# Recognition of a recombinase domain-containing protein by an antibody Fv

The target was a recombinase domain-containing protein from Enterobacteriaceae.

Target sequence: MSNLNFPSGSLAEARANAREKYYNKMRPIVESLLEFGYGETAMANVLNNKGLFTSHGKEFNVGTVKHLLKMLGYKD

Starting Fv, numbered sequentially along each chain: VH: QVQLQESGPGLVKPSETLSLTCTVSGFSVSTLIIHWVRQAPGKGLEWLGVINGEGKTIYNTPFTSRLTISVDTSKNQFSLKLSSVTAADTAVYYCARLGFSEPGHWGQGTLVTVSS VL: EIVLTQSPDFQSVTPKEKVTITCRASQSVSRLLHWYQQKPDQSPKLLIKHVSTLASGIPSRFSGSGSGTDFTLTINSLEAEDAATYYCQQLNQSPMTFGQGTKLEIK

This is the structural model for those sequences.
């Protein structure tokens, strides 16, 4: 079994793979912003100016930046 | 292999401007994020500010009126100017990578003494 | 500004002993904390990044732990060359800050 919680080829597996791909894309971008020391508001602005979206396809705000940092494992 | 080398005058008179350069080899400054840190003799480390390759800066609050950090891509250098210096600005000055991805690259530091 | 307070300020230690240095943050820095070693007349040297990941070339006797506000650097069997000053540094937000330092000397 390639996924214990999702049958192979299922819609749930496809969504899980898409989420993994999204966070792998975002990780190096976010690491660069953390390295500079951007606050969450500035980080939202930079991400939006780069044409990047949340995992739900929306523009970033402070709350969704906090969520992104939590999902990537950088903050609580 | 990023290598960082600070250089500057060594001695600066009170009320004048301290000017330093950080020469980068191995990488283009346009891709780097560099922090400036100083250490007064026998004291701890004090963060001054950060600059990216586009020239965007963040300064530590006590220094916002006196500190300018800049980048020159044609010379592959970062620069620091600190105006209106006093004896309290006597320190070893470092340029360094402090960040998330490849922290731990520090220049060897340059001592600046503020004395008449 | 996030204040990092280390303990102890100074410790005189015997080789082969276990040494523990703590760093307390005035607010959560999550896991965004580095440890540095600095010997006299040298630049700081990265020991541990992101709380617990040893930097390249750092001996396994060094380890780090913690999260949030409380962090620990441990030297499990002190060597003579470990006499130095140790600093924690947070990268959670600018201004980036350092602990005041912990100086270790060999008896």
């Amino acid at each position: 079994m390639s996924n214990l919680n999702f049958p192979s080829g299922s819609l749930a597996e496809a969504r899980a793979n898409a989420r993994e791909k999204y966070y792998n894309k975002m990780r190096p971008i976010v690491e660069s912003l953390l390295e500079f020391g951007y606050g969450e508001t500035a980080m939202a602005n930079v991400l939006n100016n780069k044409g990047l979206f949340t995992s739900h396809g929306k523009e970033f705000n402070v709350g969704t930046v906090k969520h992104l940092l939590k999902m990537l494992g950088y903050k609580d | 292999q990023v290598q960082l080398q600070e250089s500057g005058p060594g001695l600066v008179k009170p009320s004048e401007t301290l000017s330093l350069t950080c020469t980068v080899s191995g990488f283009s400054v346009s891709t780097l994020i560099i922090h400036w840190v100083r250490q007064a003799p026998g004291k701890g480390l004090e963060w001054l500010g950060v600059i990216n390759g586009e020239g965007k800066t963040i300064y530590n609050t006590p220094f916002t009126s006196r500190l300018t950090i800049s980048v020159d891509t044609s010379k592959n250098q970062f620069s620091l100017k600190l105006s209106s210096v006093t004896a309290a600005d006597t320190a070893v000055y470092y340029c360094a990578r402090l960040g998330f991805s490849e922290p731990g690259h520090w220049g060897q530091g340059t001592l600046v003494t503020v004395s008449s | 500004e996030i204040v990092l307070t280390q303990s102890p300020d100074f410790q005189s230690v015997t080789p082969k002993e276990k040494v523990t240095i703590t760093c307390r943050a005035s607010q959560s820095v999550s896991r965004l904390l580095h440890w540095y070693q600095q010997k006299p007349d040298q630049s700081p040297k990265l020991l541990i990044k992101h709380v617990s990941t040893l930097a390249s070339g750092i001996p396994s006797r060094f380890s780090g732990s913690g999260s949030g506000t409380d962090f620990t650097l441990t030297i499990n069997s002190l060597e003579a060359e470990d006499a130095a000053t140790y600093y924690c540094q947070q990268l959670n937000q600018s201004p980036m800050t350092f602990g005041q330092g912990t100086k270790l000397e060999i008896k």

All structures and binding outcomes described here were predicted by computation rather than measured.

## Step 1. Heavy-chain N52W

Relative to the starting design, the first reference, heavy-chain N52W neither raised nor lowered predicted affinity. In CDR-H2, N52 lay against target F36, while tryptophan also reached target S32, L33 and Y38. Light-chain R31 gained hydrogen bonds to the backbone of target G73 and Y74. The broader contact brought no evident advantage, and the mutation was not kept.

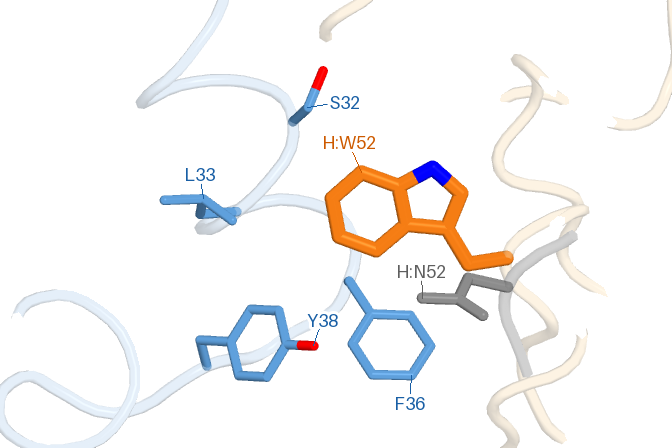
Heavy-chain N52W, with the old side chain in gray, the new one in orange and target S32, L33, F36 and Y38 in blue. Here and below, any dashes link polar atoms that lie close in one sampled model; the text counts only contacts that most of the models share.

## Step 2. Heavy-chain I51Y and F100V, light-chain L32Y

With heavy-chain I51Y and F100V and light-chain L32Y, the predicted interaction suffered greatly. Heavy-chain I51 had only grazed target F36, but heavy-chain F100 in CDR-H3 had rested on target E31, and light-chain L32 in CDR-L1 on target Y74 and K75. The variant could not be placed reliably on the target, and no single mutation could be blamed.

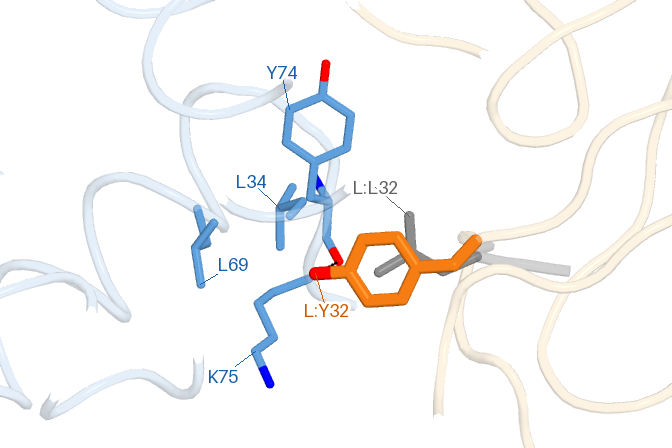
Light-chain L32Y with target L34, L69, Y74 and K75.

## Step 3. Heavy-chain N52P, light-chain S28T and S30R

The variant carrying heavy-chain N52P and light-chain S28T and S30R underperformed the reference in modelled binding. Light-chain S28 had made no lasting contact, whereas S30 had touched target K75. Arginine might have repelled that lysine, or proline distorted CDR-H2 beside target F36, but no dependable complex emerged to support either idea.

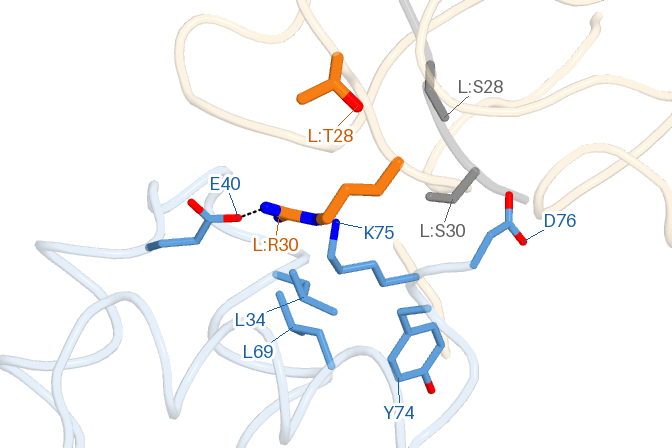
Light-chain S30R and S28T with target residues including Y74, K75 and D76.

## Step 4. Heavy-chain K56G and I58L, light-chain L91F

The binder received heavy-chain K56G and I58L and light-chain L91F, and the predicted outcome was essentially no change. In CDR-H2, glycine gave up most of the lysine's contact with target F36, while leucine preserved that of isoleucine. In CDR-L3, position 91 lost its faint touch on target L34, and light-chain L32 separately left target K75. These losses were apparently minor or offset, and the reference stood.

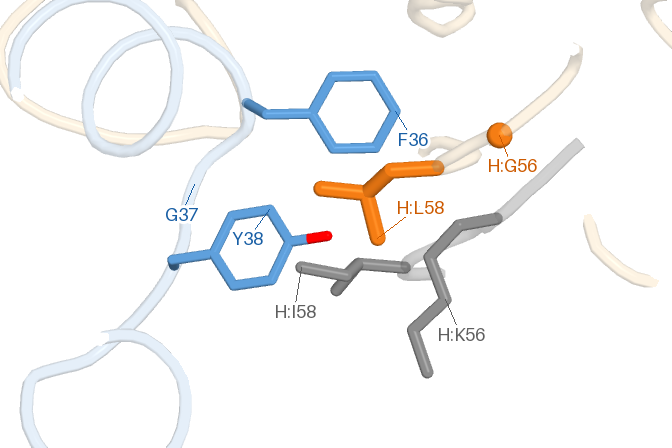
Heavy-chain K56G and I58L with target F36, G37 and Y38.

## Step 5. Heavy-chain I33Y and N52F, light-chain L32Y

Set against the reference, the variant with heavy-chain I33Y and N52F and light-chain L32Y was far inferior in computed binding. Heavy-chain I33 in CDR-H1 had lain against target E35 and F36, with heavy-chain N52 also on F36. Three new aromatic rings may have crowded the interface, although the variant's position was uncertain. Light-chain L32Y was shared with step 2, making it suspect without isolating it.

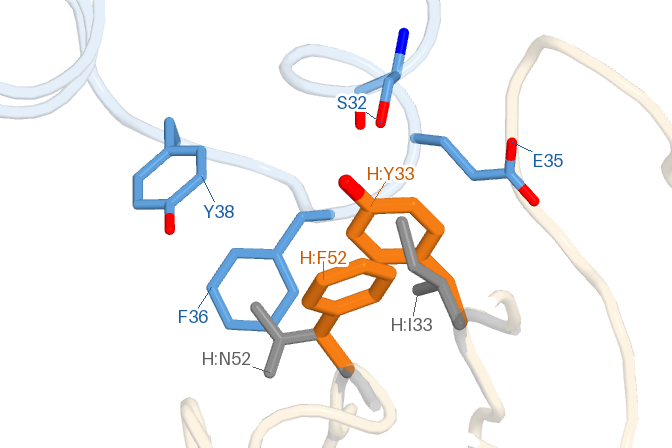
Heavy-chain I33Y and N52F, overlaid on the earlier pose, with target S32, E35, F36 and Y38.

## Step 6. Heavy-chain N52Y

Heavy-chain N52Y lowered predicted affinity relative to the reference. Asparagine had sat against target F36, whereas tyrosine left no trustworthy binding arrangement. Bulk alone could not explain this, since the larger tryptophan had been tolerated.

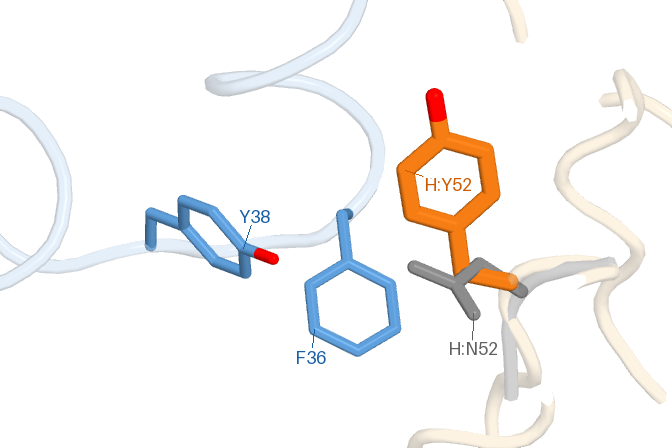
Heavy-chain N52Y with target F36 and Y38.

## Step 7. Heavy-chain K56E and L98F

With heavy-chain K56E and L98F, the modelled interaction benefited, and the variant became the reference. Glutamate kept the contact with target F36 and added a hydrogen bond to target Y38, while light-chain L32 lost target K75. Neither residue at position 98 in CDR-H3 touched the target consistently. A carboxylate is a good acceptor for a tyrosine hydroxyl, so the new bond offered a plausible explanation, though L98F may also have contributed.

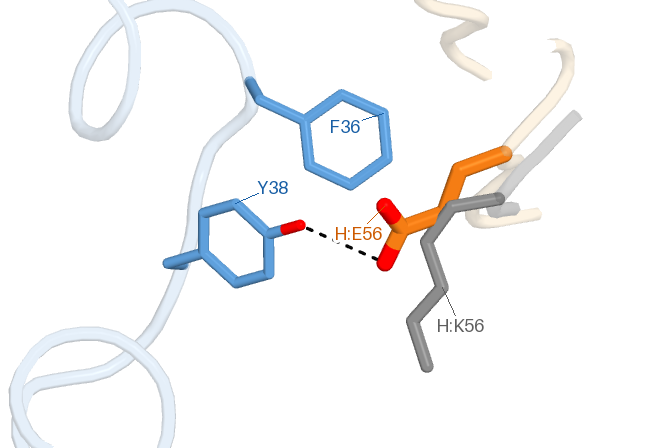
Heavy-chain K56E with target F36 and Y38.

## Step 8. Heavy-chain V50F and I51V

The heavy-chain V50F and I51V variant fell far short of the reference in predicted binding. In CDR-H2, V50 had pressed against target F36, which I51 only brushed. No reliable complex was obtained. A phenyl ring at position 50 may have taken the space that the target's own ring needed, but the mutations were not tested separately.

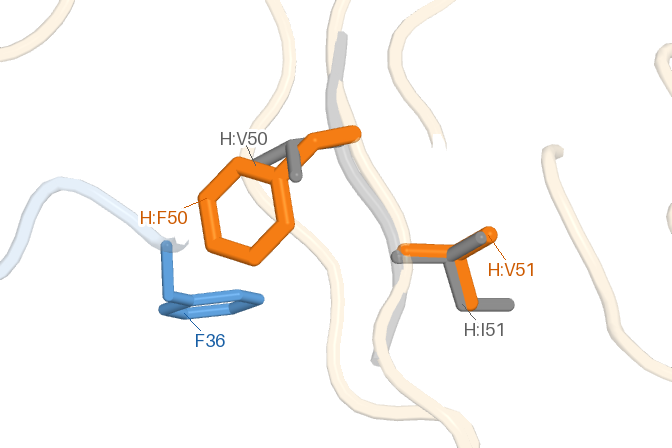
Heavy-chain V50F and I51V, overlaid on the earlier pose, with target F36.

## Step 9. Heavy-chain F100M

The next mutation was heavy-chain F100M, and the computed outcome was an improvement in binding. Phenylalanine in the reference contacted target E31, L34 and E35, as did methionine, so the contacts alone did not explain the gain. A flexible, nonpolar side chain may have followed the helix surface better than a rigid ring. The mutation was carried forward.

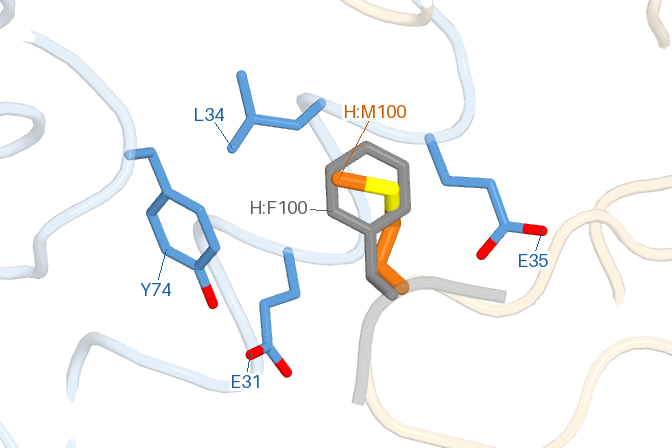
Heavy-chain F100M with target E31, L34, E35 and Y74.

## Step 10. Heavy-chain H35Y and S101N, light-chain L91V

Compared with the reference, the variant with heavy-chain H35Y and S101N and light-chain L91V proved far inferior in predicted binding. In CDR-H1, tyrosine lost the histidine's hydrogen bond to the backbone of target E35. Heavy-chain F98 lost a backbone bond to E35 that the reference had acquired, and heavy-chain M100 left target E31. Light-chain positions 32 and 91 parted from target Y74 and L34, respectively.

New hydrogen bonds joined heavy-chain N101 to target E31, the heavy-chain M100 backbone to target E35, and light-chain S94 to the backbone of target F36. These evidently did not compensate for the disruption.

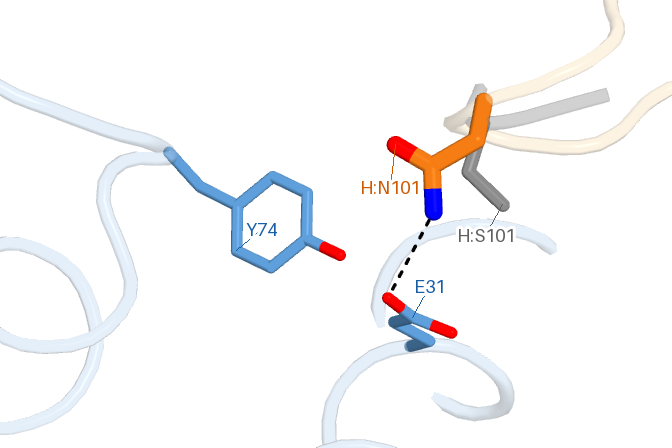
Heavy-chain S101N with target E31 and Y74, the old binder overlaid on the new pose.

## Step 11. Heavy-chain I58R

Heavy-chain I58R lowered the expected affinity. Arginine still lay against target F36, but heavy-chain H35 switched its hydrogen bond from the backbone of target E35 to its side chain, and heavy-chain M100 lost target E31. Light-chain R31 gained contact with target D76. Since leucine had been tolerated in step 4, position 58 seemed to suit an aliphatic residue better than a long, charged one.

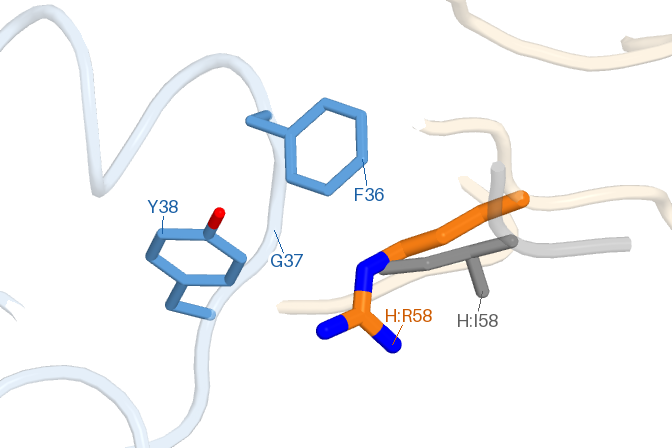
Heavy-chain I58R with target F36, G37 and Y38.

## Step 12. Heavy-chain E56K and M100F

When heavy-chain E56K and M100F restored two starting residues, the predicted interaction suffered. Lysine touched target F36 and Y38 but lacked the hydrogen bond to Y38, while phenylalanine kept the methionine's partners. Heavy-chain F98 also lost its backbone bond to target E35. The result agreed with steps 7 and 9 without separating the two reversions.

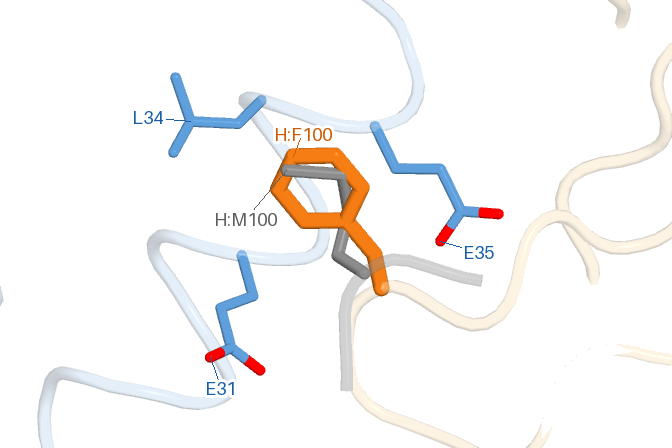
Heavy-chain M100F with target E31, L34 and E35.

## Step 13. Heavy-chain E56L

The heavy-chain E56L variant underperformed the reference in computed binding. Leucine stayed on target F36 but lost both the packing and the hydrogen bond with target Y38, and the bond between heavy-chain F98 and target E35 again disappeared. This single mutation suggested that glutamate's polar end supplied something that nonpolar contact could not.

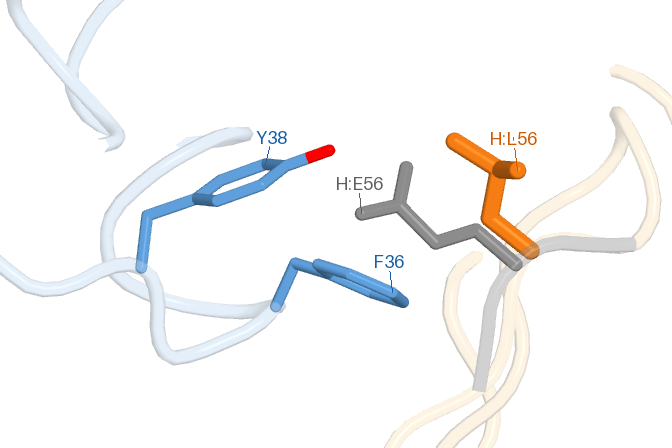
Heavy-chain E56L with target F36 and Y38.

## Step 14. Heavy-chain R97G, light-chain S30G and A55E

Heavy-chain R97G and light-chain S30G and A55E were introduced together, and predicted binding improved. Heavy-chain position 97 only skimmed target E35 before and after. Light-chain G30 traded the serine's packing against target K75 for glancing contact with Y74 and K75, and position 55 in CDR-L2 had no stable contact in either form.

The backbone of heavy-chain M100, however, gained a hydrogen bond to target E35. Glycine at the base of CDR-H3 may have let the loop settle around that residue, although no mutation could be credited alone. All three entered the reference.

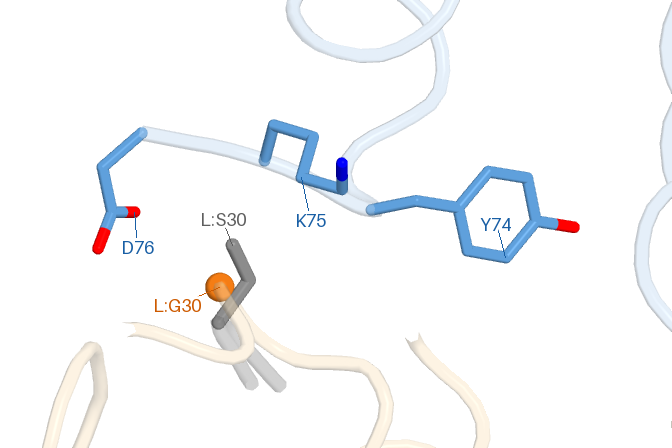
Light-chain S30G with target Y74, K75 and D76.

## Step 15. Heavy-chain G99A

Set against the new reference, heavy-chain G99A was inferior in modelled binding. The glycine backbone had formed a hydrogen bond to target E35, whereas alanine made no persistent contact. Even a methyl group may have obstructed the close approach or disfavored the loop conformation it required.

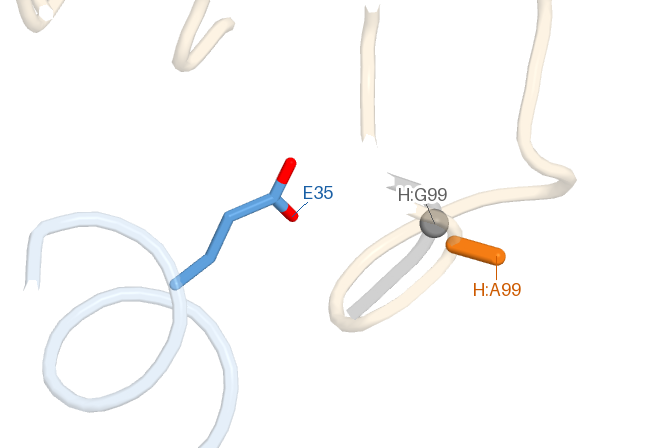
Heavy-chain G99A with target E35.

## Step 16. Heavy-chain M100K

Heavy-chain M100K sharply lowered predicted affinity. Methionine had rested on target L34 and E35 and bonded to E35 through its backbone. Lysine kept none of this, and light-chain H50 newly met target E31, suggesting a shifted complex. Despite the nearby glutamates, the site appeared to favor nonpolar packing over an opposite charge.

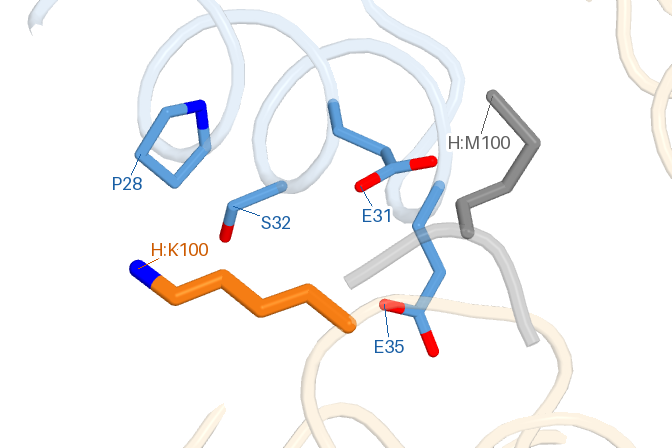
Heavy-chain M100K with target P28, E31, S32 and E35, the old binder overlaid on the new pose.

## Step 17. Heavy-chain V50I and S101A, light-chain G30Q

With heavy-chain V50I and S101A and light-chain G30Q, the computed interaction suffered severely. Heavy-chain V50 had met target F36, and heavy-chain S101 had touched target E31 and S32 while its backbone bonded to E35. Light-chain G30 had only grazed target Y74 and K75. Added bulk or loss of the serine hydroxyl might have mattered, but without a credible bound structure the cause remained open.

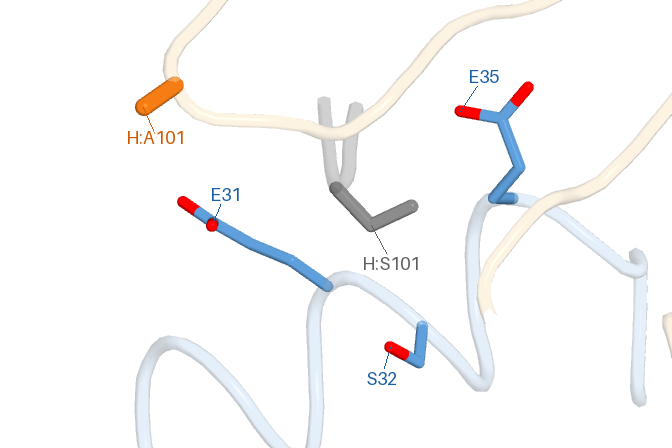
Heavy-chain S101A, overlaid on the earlier pose, with target E31, S32 and E35.

## The resulting design

The best design was the reference from step 14, carrying heavy-chain K56E, R97G, L98F and F100M and light-chain S30G and A55E. Its predicted binding was far better than that of the start, and its interface was modelled with moderate confidence.

Final Fv: VH: QVQLQESGPGLVKPSETLSLTCTVSGFSVSTLIIHWVRQAPGKGLEWLGVINGEGETIYNTPFTSRLTISVDTSKNQFSLKLSSVTAADTAVYYCAGFGMSEPGHWGQGTLVTVSS VL: EIVLTQSPDFQSVTPKEKVTITCRASQSVGRLLHWYQQKPDQSPKLLIKHVSTLESGIPSRFSGSGSGTDFTLTINSLEAEDAATYYCQQLNQSPMTFGQGTKLEIK

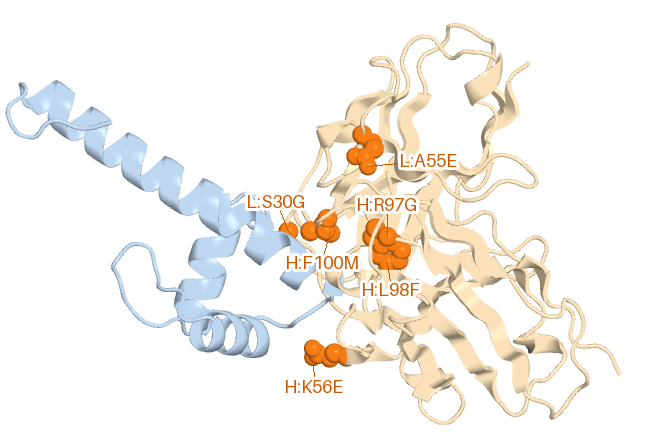
The whole final complex, with the target in pale blue, the binder in pale orange and side chains that differ from the start as orange spheres.

## What the predictions favored

Recognition centered on target E35 and F36, at the end of a helix. Heavy-chain I33, V50, N52, E56 and I58 surrounded F36. The predictions favored compact aliphatic residues at 33, 50 and 58, asparagine at 52 with tryptophan tolerated, and glutamate at 56 to bond with target Y38.

Target E35 was held by heavy-chain H35 and the backbone of heavy-chain residues 98 to 101. Here the favored combination kept that histidine, with glycine at 99, flexible and nonpolar methionine at 100, and serine at 101. Light-chain R31, L32 and H50 covered target Y74, while light-chain N92 and S67 formed hydrogen bonds to target K75 and D76, respectively.

In the heavy chain, the predictions argued against tyrosine at 52, leucine at 56, arginine at 58, alanine at 99 and especially lysine at 100. Larger residues at heavy-chain 33, 35 and 50 and light-chain 32 also looked best avoided, although that evidence came only from combined mutations.